# Designing a minibinder for rat Protein S100-A8

Target, rat Protein S100-A8: MATELEKALSNVIEVYHNYSGIKGNHHALYRDDFRKMVTTECPQFVQNKNTESLFKELDVNSDNAINFEEFLVLVIRVGVAAHKDSHKE

Starting binder: SVYDKAEEFERHYIRILREARRGGPEARLLKDIATNIAFRLIVLLMVGTVETYEAFIEELKRIYREYGGRSPILRELIRTAIEIAEALKRELEQ

Co-folded model of the target and the binder:
């Protein structure tokens, strides 16, 4: 049986792969797919944010797509926001 | 705060990603190390325990000893990851 760590990692990877397409030999998350992903998977995180501004910030390579490493920056932000909210209770 | 430390971690990671755009094998190695650290931090934010935070901190110290001399940015990334893990651990101990 997979550990809690392995399950969590698999879930993060699966979300990225579910919304990304293929660019060359790796996955790429294009602007429209990014918008769909964040509005579907992180609705509370993005309800007061400009998703185009967020996309541009995460697109470190400026190639109009989010690679997996850039996606991890988003995941960290969402995780910290969720963690902070859980402690306001 | 964990939020402020996470923003600092992100800045260091983004700089490593930028330098890897044109880098050779060394810059790619540093990117791979930093990405592994980011993965572990994400998981710990979701399902961490005192024991897993402590194990992560010890692993980060090991990586610092082995690779820290190669990059001041990697050293700063590791330091901020340790600070985040310590802060998360303290929250569970309260």
């Amino acid at each position: 049986m997979a550990t809690e760590l392995e399950k969590a990692l698999s879930n993060v990877i699966e979300v990225y792969h579910n919304y990304s397409g293929i660019k060359g030999n790796h996955h790429a998350l294009y602007r429209d797919d990014f918008r769909k992903m964040v509005t579907t998977e992180c609705p509370q995180f993005v309800q007061n944010k400009n998703t185009e501004s967020l996309f541009k910030e995460l697109d470190v390579n400026s190639d109009n797509a989010i690679n997996f490493e850039e996606f991890l920056v988003l995941v960290i932000r969402v995780g910290v926001a969720a963690h902070k909210d859980s402690h306001k209770e | 705060s964990v939020y402020d430390k996470a923003e600092e971690f992100e800045r260091h990671y983004i700089r490593i990603l930028r330098e890897a755009r044109r880098g050779g094998p060394e810059a790619r190695l540093l990117k791979d190390i930093a990405t592994n650290i980011a993965f572990r931090l994400i998981v710990l934010l979701m399902v961490g325990t005192v024991e897993t935070y402590e194990a992560f901190i010890e692993e980060l110290k090991r990586i610092y000893r082995e690779y820290g001399g190669r990059s001041p940015i990697l050293r700063e990334l590791i330091r901020t990851a340790i600070e985040i893990a310590e802060a998360l651990k303290r929250e569970l101990e309260q």

All structures and outcomes here are computed, and none comes from measurement.

## F39L/I42L

Problem: The starting binder has no reliably modelled position on the target, so its helix 2 residues Phe39 and Ile42 have no known partners. What does F39L/I42L do?

Solution: Computed binding goes down. The placement stays uncertain, so contacts cannot explain the drop, and neither substitution can be singled out.

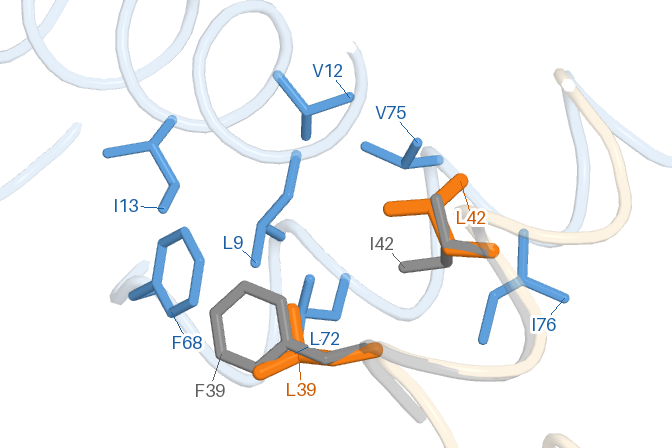
F39L/I42L with target Leu9, Phe68, Leu72 and Ile76, showing old side chains in gray, new ones in orange and target residues in blue. These views use one predicted model apiece and draw its polar contacts as dashes; only those that persist from model to model count as bonds in the text.

## K31Q

Problem: Binder Lys31, in helix 2, also lacks defined contacts. Does removing its charge with K31Q matter?

Solution: Predicted binding is about the same, and the binder still has no settled position. The starting design remains the current lead.

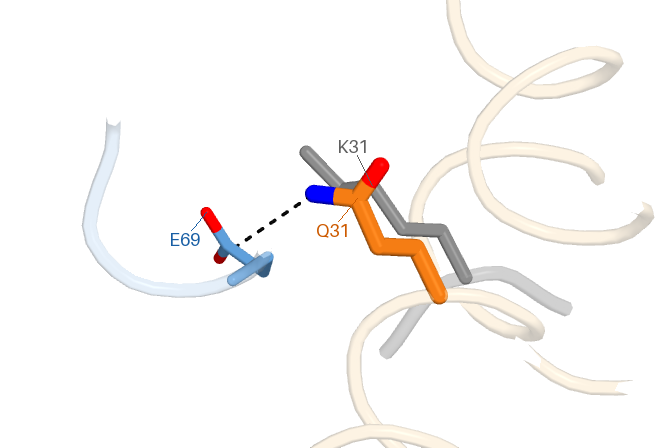
K31Q with target Glu69.

## Y3F

Problem: Binder Tyr3, in helix 1, has no established partner. What happens when Y3F removes its hydroxyl?

Solution: Computed binding hardly moves. With the docking unresolved, this trial says little about the hydroxyl.

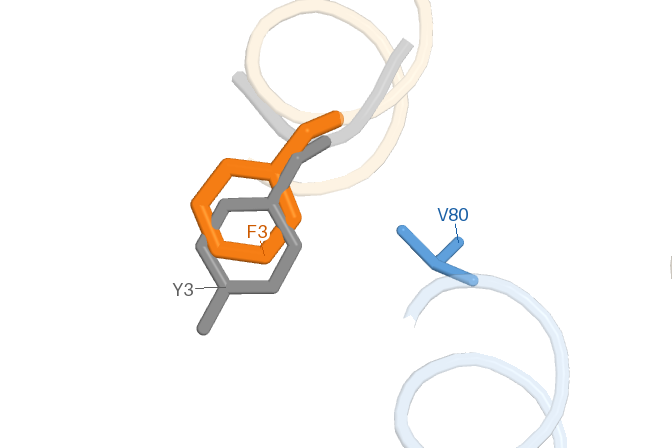
Y3F with target Val80.

## A6F

Problem: Binder Ala6 is a small helix 1 residue with no assignable contacts. How does the much larger side chain of A6F fare?

Solution: Predicted binding is far stronger, and this design becomes the current lead. The binder now adopts a defined position, with Phe6 against target Ile76 and Val80. The ring probably anchors it by covering a hydrophobic patch that alanine cannot reach.

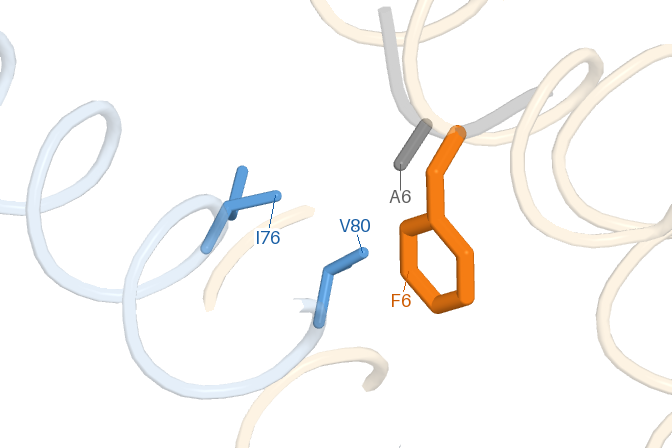
A6F with target Ile76 and Val80.

## L88Q

Problem: Binder Leu88, in helix 4, only grazes target His83. What comes of making it polar with L88Q?

Solution: Computed binding goes down. Gln88 hydrogen-bonds to His83, but binder Glu91 switches its own bond from His83 to target His87, and binder Ile14 leaves target Val60. The new bond apparently does not repay the loss of leucine and these rearrangements.

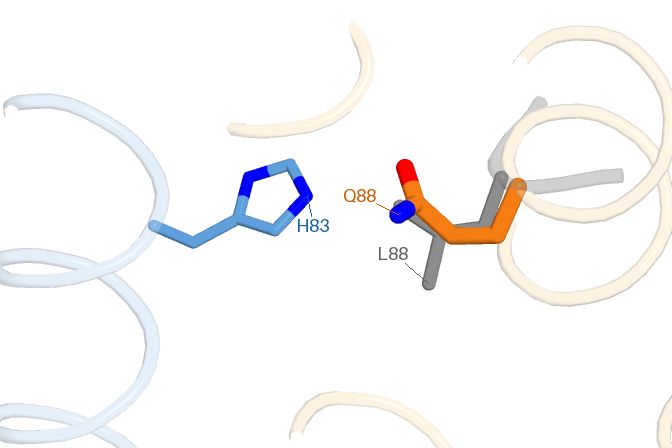
L88Q with target His83.

## F39L

Problem: Binder Phe39 now lies against target Leu9, Val12, Ile13, Phe68 and Leu72. What does F39L do by itself?

Solution: The variant is expected to be a stronger binder and becomes the current lead. Leu39 keeps Leu9, Phe68 and Leu72 but gives up Val12 and Ile13. Leucine may fit this hydrophobic pocket with less strain. The earlier loss with F39L/I42L could reflect either I42L or the absence of Phe6.

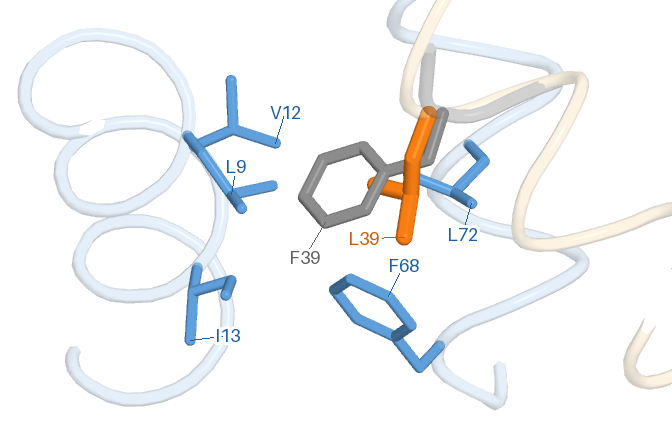
F39L with target Leu9, Val12, Ile13, Phe68 and Leu72.

## L88Y

Problem: What if L88Y replaces binder Leu88, which just brushes target His83, with an aromatic residue?

Solution: Predicted binding is much weaker. Tyr88 rests on His83, but binder Tyr3 loses its packing there, while binder Leu39 and Val43 part from target Leu9 and Ala8, respectively. The bulky ring may crowd its neighbors and shift the whole binder.

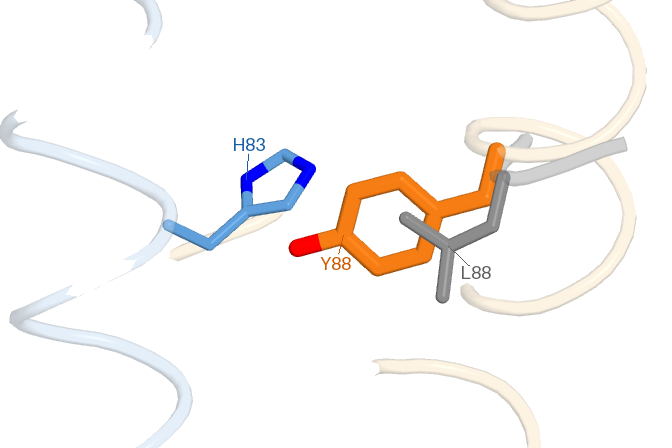
L88Y with target His83.

## L88I

Problem: L88I swaps binder Leu88, at the fringe of target His83, for its isomer. Does the branching matter?

Solution: Computed binding is essentially unchanged, so Leu88 stays. Ile88 makes no lasting target contact. Together, the variants here suggest that a medium-sized aliphatic side chain matters more than touching His83.

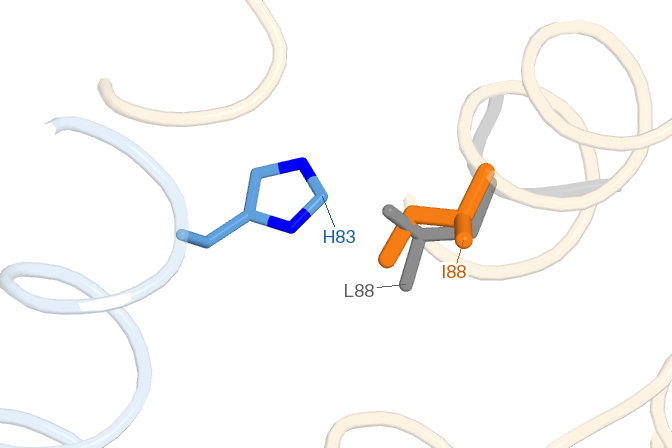
L88I with target His83.

## F9L/L39I

Problem: Binder Phe9, in helix 1, contacts target Ile76, while binder Leu39 meets target Leu9, Phe68 and Leu72. How does F9L/L39I fare?

Solution: Computed binding goes down sharply. The binder's new Leu9 has no steady partner, Ile39 misses Phe68, and binder Val43 leaves target Ala8. A salt bridge appears between binder Lys31 and target Glu69, but it probably cannot offset the thinner hydrophobic packing. Either substitution, or both, could be responsible.

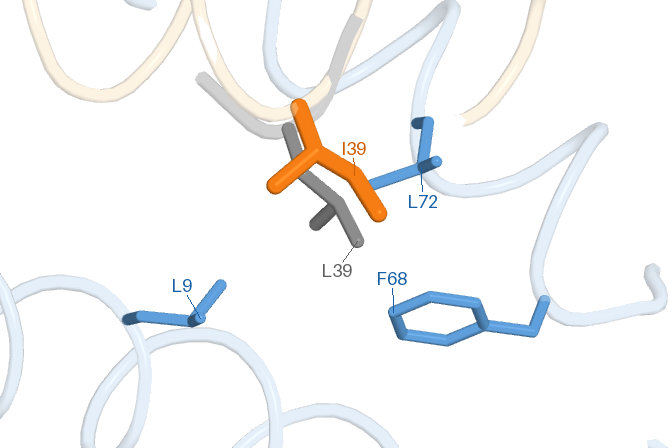
L39I, from F9L/L39I, with target Leu9, Phe68 and Leu72.

## F6L

Problem: Binder Phe6 spans target Ile76 and Val80. What is the effect of the smaller, still hydrophobic F6L?

Solution: This design is expected to be a far weaker binder. Leu6 reaches only Val80, and binder Leu45 loses target Gly79 and His83. Like alanine, leucine seems too small to cover the patch.

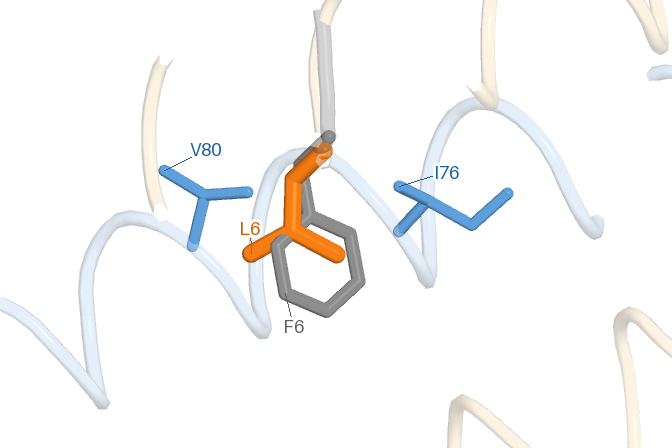
F6L with target Ile76 and Val80.

## Y13K

Problem: Binder Tyr13, in helix 1, lies across target Glu69 and Val73. What does Y13K achieve by placing a positive charge near that glutamate?

Solution: Predicted binding is much weaker, and the binder no longer docks in a dependable way. The ring's broad packing surface likely matters more than any attraction a flexible lysine could offer.

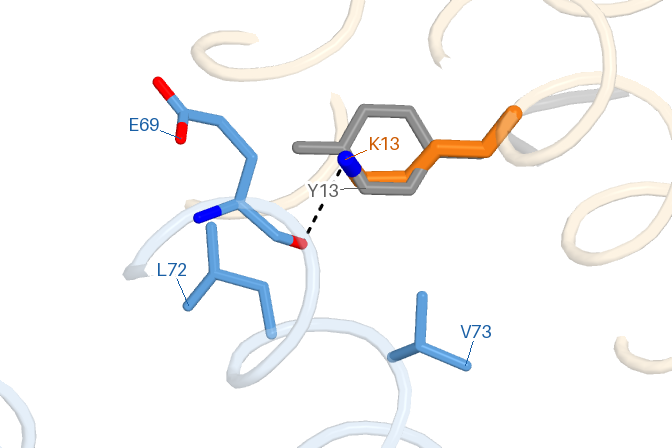
Y13K with target Glu69, Leu72 and Val73.

## L17D

Problem: One helical turn along, binder Leu17 also leans on target Glu69. What follows from L17D?

Solution: Computed binding goes down steeply, and the binder's placement becomes uncertain. Aspartate probably both removes nonpolar packing and repels target Glu69 and nearby Glu70.

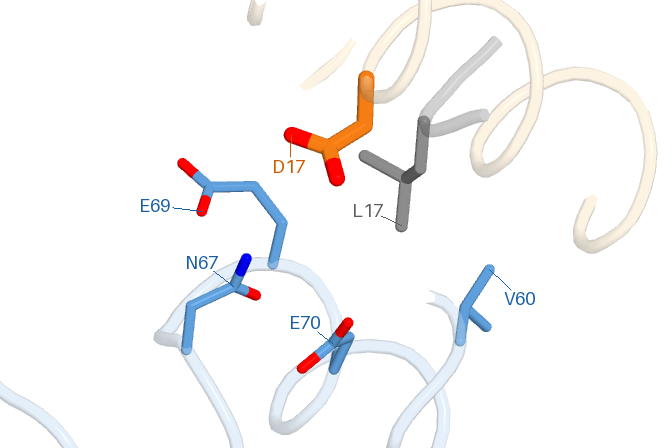
L17D with target Val60, Asn67, Glu69 and Glu70.

## I42G/A87E

Problem: Binder Ile42 presses against target Leu72, Val75 and Ile76, whereas binder Ala87, in helix 4, has no regular target contact. What does I42G/A87E do?

Solution: Predicted binding is far stronger, making this the current lead. Gly42 only skims Val75 and Ile76, and Glu87 has no consistent target partner.

Elsewhere, binder Tyr3 gains a hydrogen bond to target His83, binder Tyr13 gains one to the backbone of target Glu69, and binder Leu17 reaches target Glu70, although binder Ile14 leaves target Val73. Removing bulk at position 42 may let the helices settle better against the target, and Glu87 may stabilize the binder's own helix. This trial cannot separate their contributions.

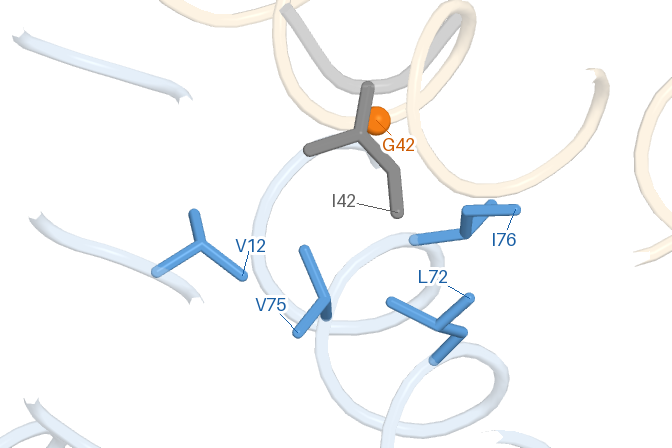
I42G, from I42G/A87E, with target Val12, Leu72, Val75 and Ile76.

## T35G/L45N

Problem: In binder helix 2, Thr35 touches target Phe68 and Glu69, and Leu45 covers target Gly79, Val80 and His83. How does T35G/L45N compare?

Solution: Computed binding stays about level, and neither substitution is carried forward. Gly35 makes slight contact with target Leu72, and Asn45 hydrogen-bonds to the Gly79 backbone. Binder Thr52 picks up target Leu5, while binder Asp32 comes near the similarly charged Glu69. Gains and losses may cancel.

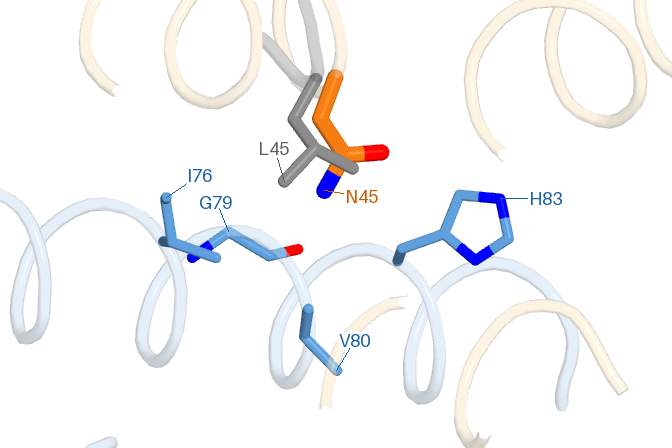
L45N, from T35G/L45N, with target Ile76, Gly79, Val80 and His83.

## T35D

Problem: Binder Thr35 sits against target Phe68 and Glu69. What happens with T35D?

Solution: Predicted binding is much weaker. Asp35 puts a negative charge beside Glu69, and the hydrogen bonds from binder Tyr3 and Tyr13 disappear. This occurs even though binder Lys31 forms a salt bridge with Glu69 and binder Glu10 moves away from the like charge of target Glu57. Since glycine was tolerated here alongside L45N, repulsion is a likelier cause than lost threonine packing.

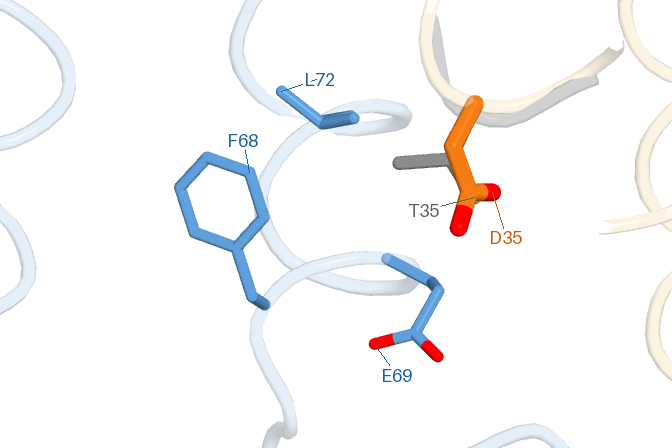
T35D with target Phe68, Glu69 and Leu72.

## Y3F in the current lead

Problem: Binder Tyr3 now lies along target Val80, His83 and Lys84 and hydrogen-bonds to His83. What does Y3F do in this setting?

Solution: Computed binding shows no real change, and Tyr3 is retained. Phe3 touches the same residues without the hydrogen bond, suggesting that the hydroxyl adds little to the ring's packing.

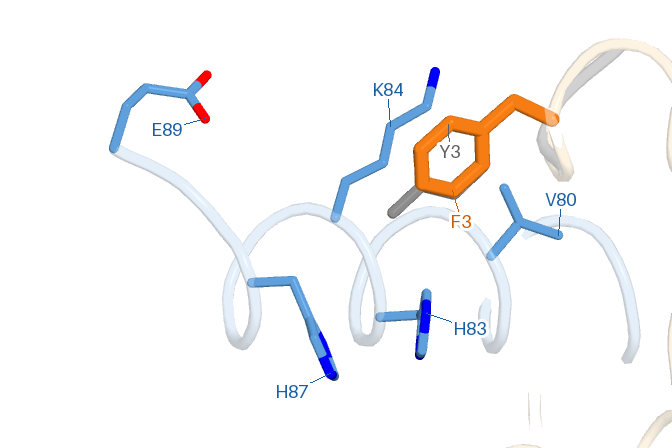
Y3F with target Val80, His83 and Lys84.

## The final design

The best design overall carries A6F/F39L/I42G/A87E. It has a confidently modelled interface and is predicted to bind far more strongly than the starting binder.

Final binder: SVYDKFEEFERHYIRILREARRGGPEARLLKDIATNIALRLGVLLMVGTVETYEAFIEELKRIYREYGGRSPILRELIRTAIEIAEELKRELEQ

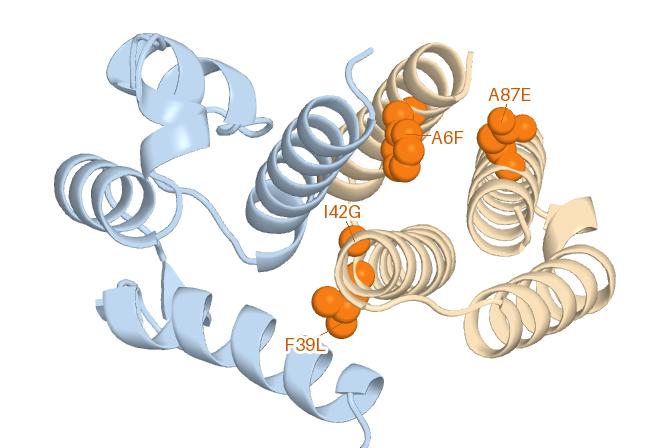
The final complex, with the target pale blue, the binder pale orange and side chains that differ from the start as orange spheres.

## What this target wants from a binder

The predictions favor aromatic coverage from binder helix 1: Phe6 on target Ile76 and Val80, Tyr13 on Glu69 and Val73, and either tyrosine or phenylalanine at position 3. Binder Phe9 adds packing on target Ile76, though it was never changed alone. Binder Glu10 forms a salt bridge with target Arg77, an untested contact.

On binder helix 2, the predictions favor moderate bulk. Leucine is preferred to phenylalanine at position 39, where it finally meets target Leu9, Val12 and Leu72. Binder Val43, Leu44 and Val47 extend the hydrophobic surface to target Leu5. Glycine at binder position 42 is favored together with Glu87, while position 88 suits leucine or isoleucine.

The predictions argue against aspartate at binder positions 17 and 35, near target Glu69, and against lysine at 13, a smaller side chain at 6, and glutamine or tyrosine at 88. A new hydrogen bond or salt bridge is not expected to strengthen binding when it comes at the cost of established packing.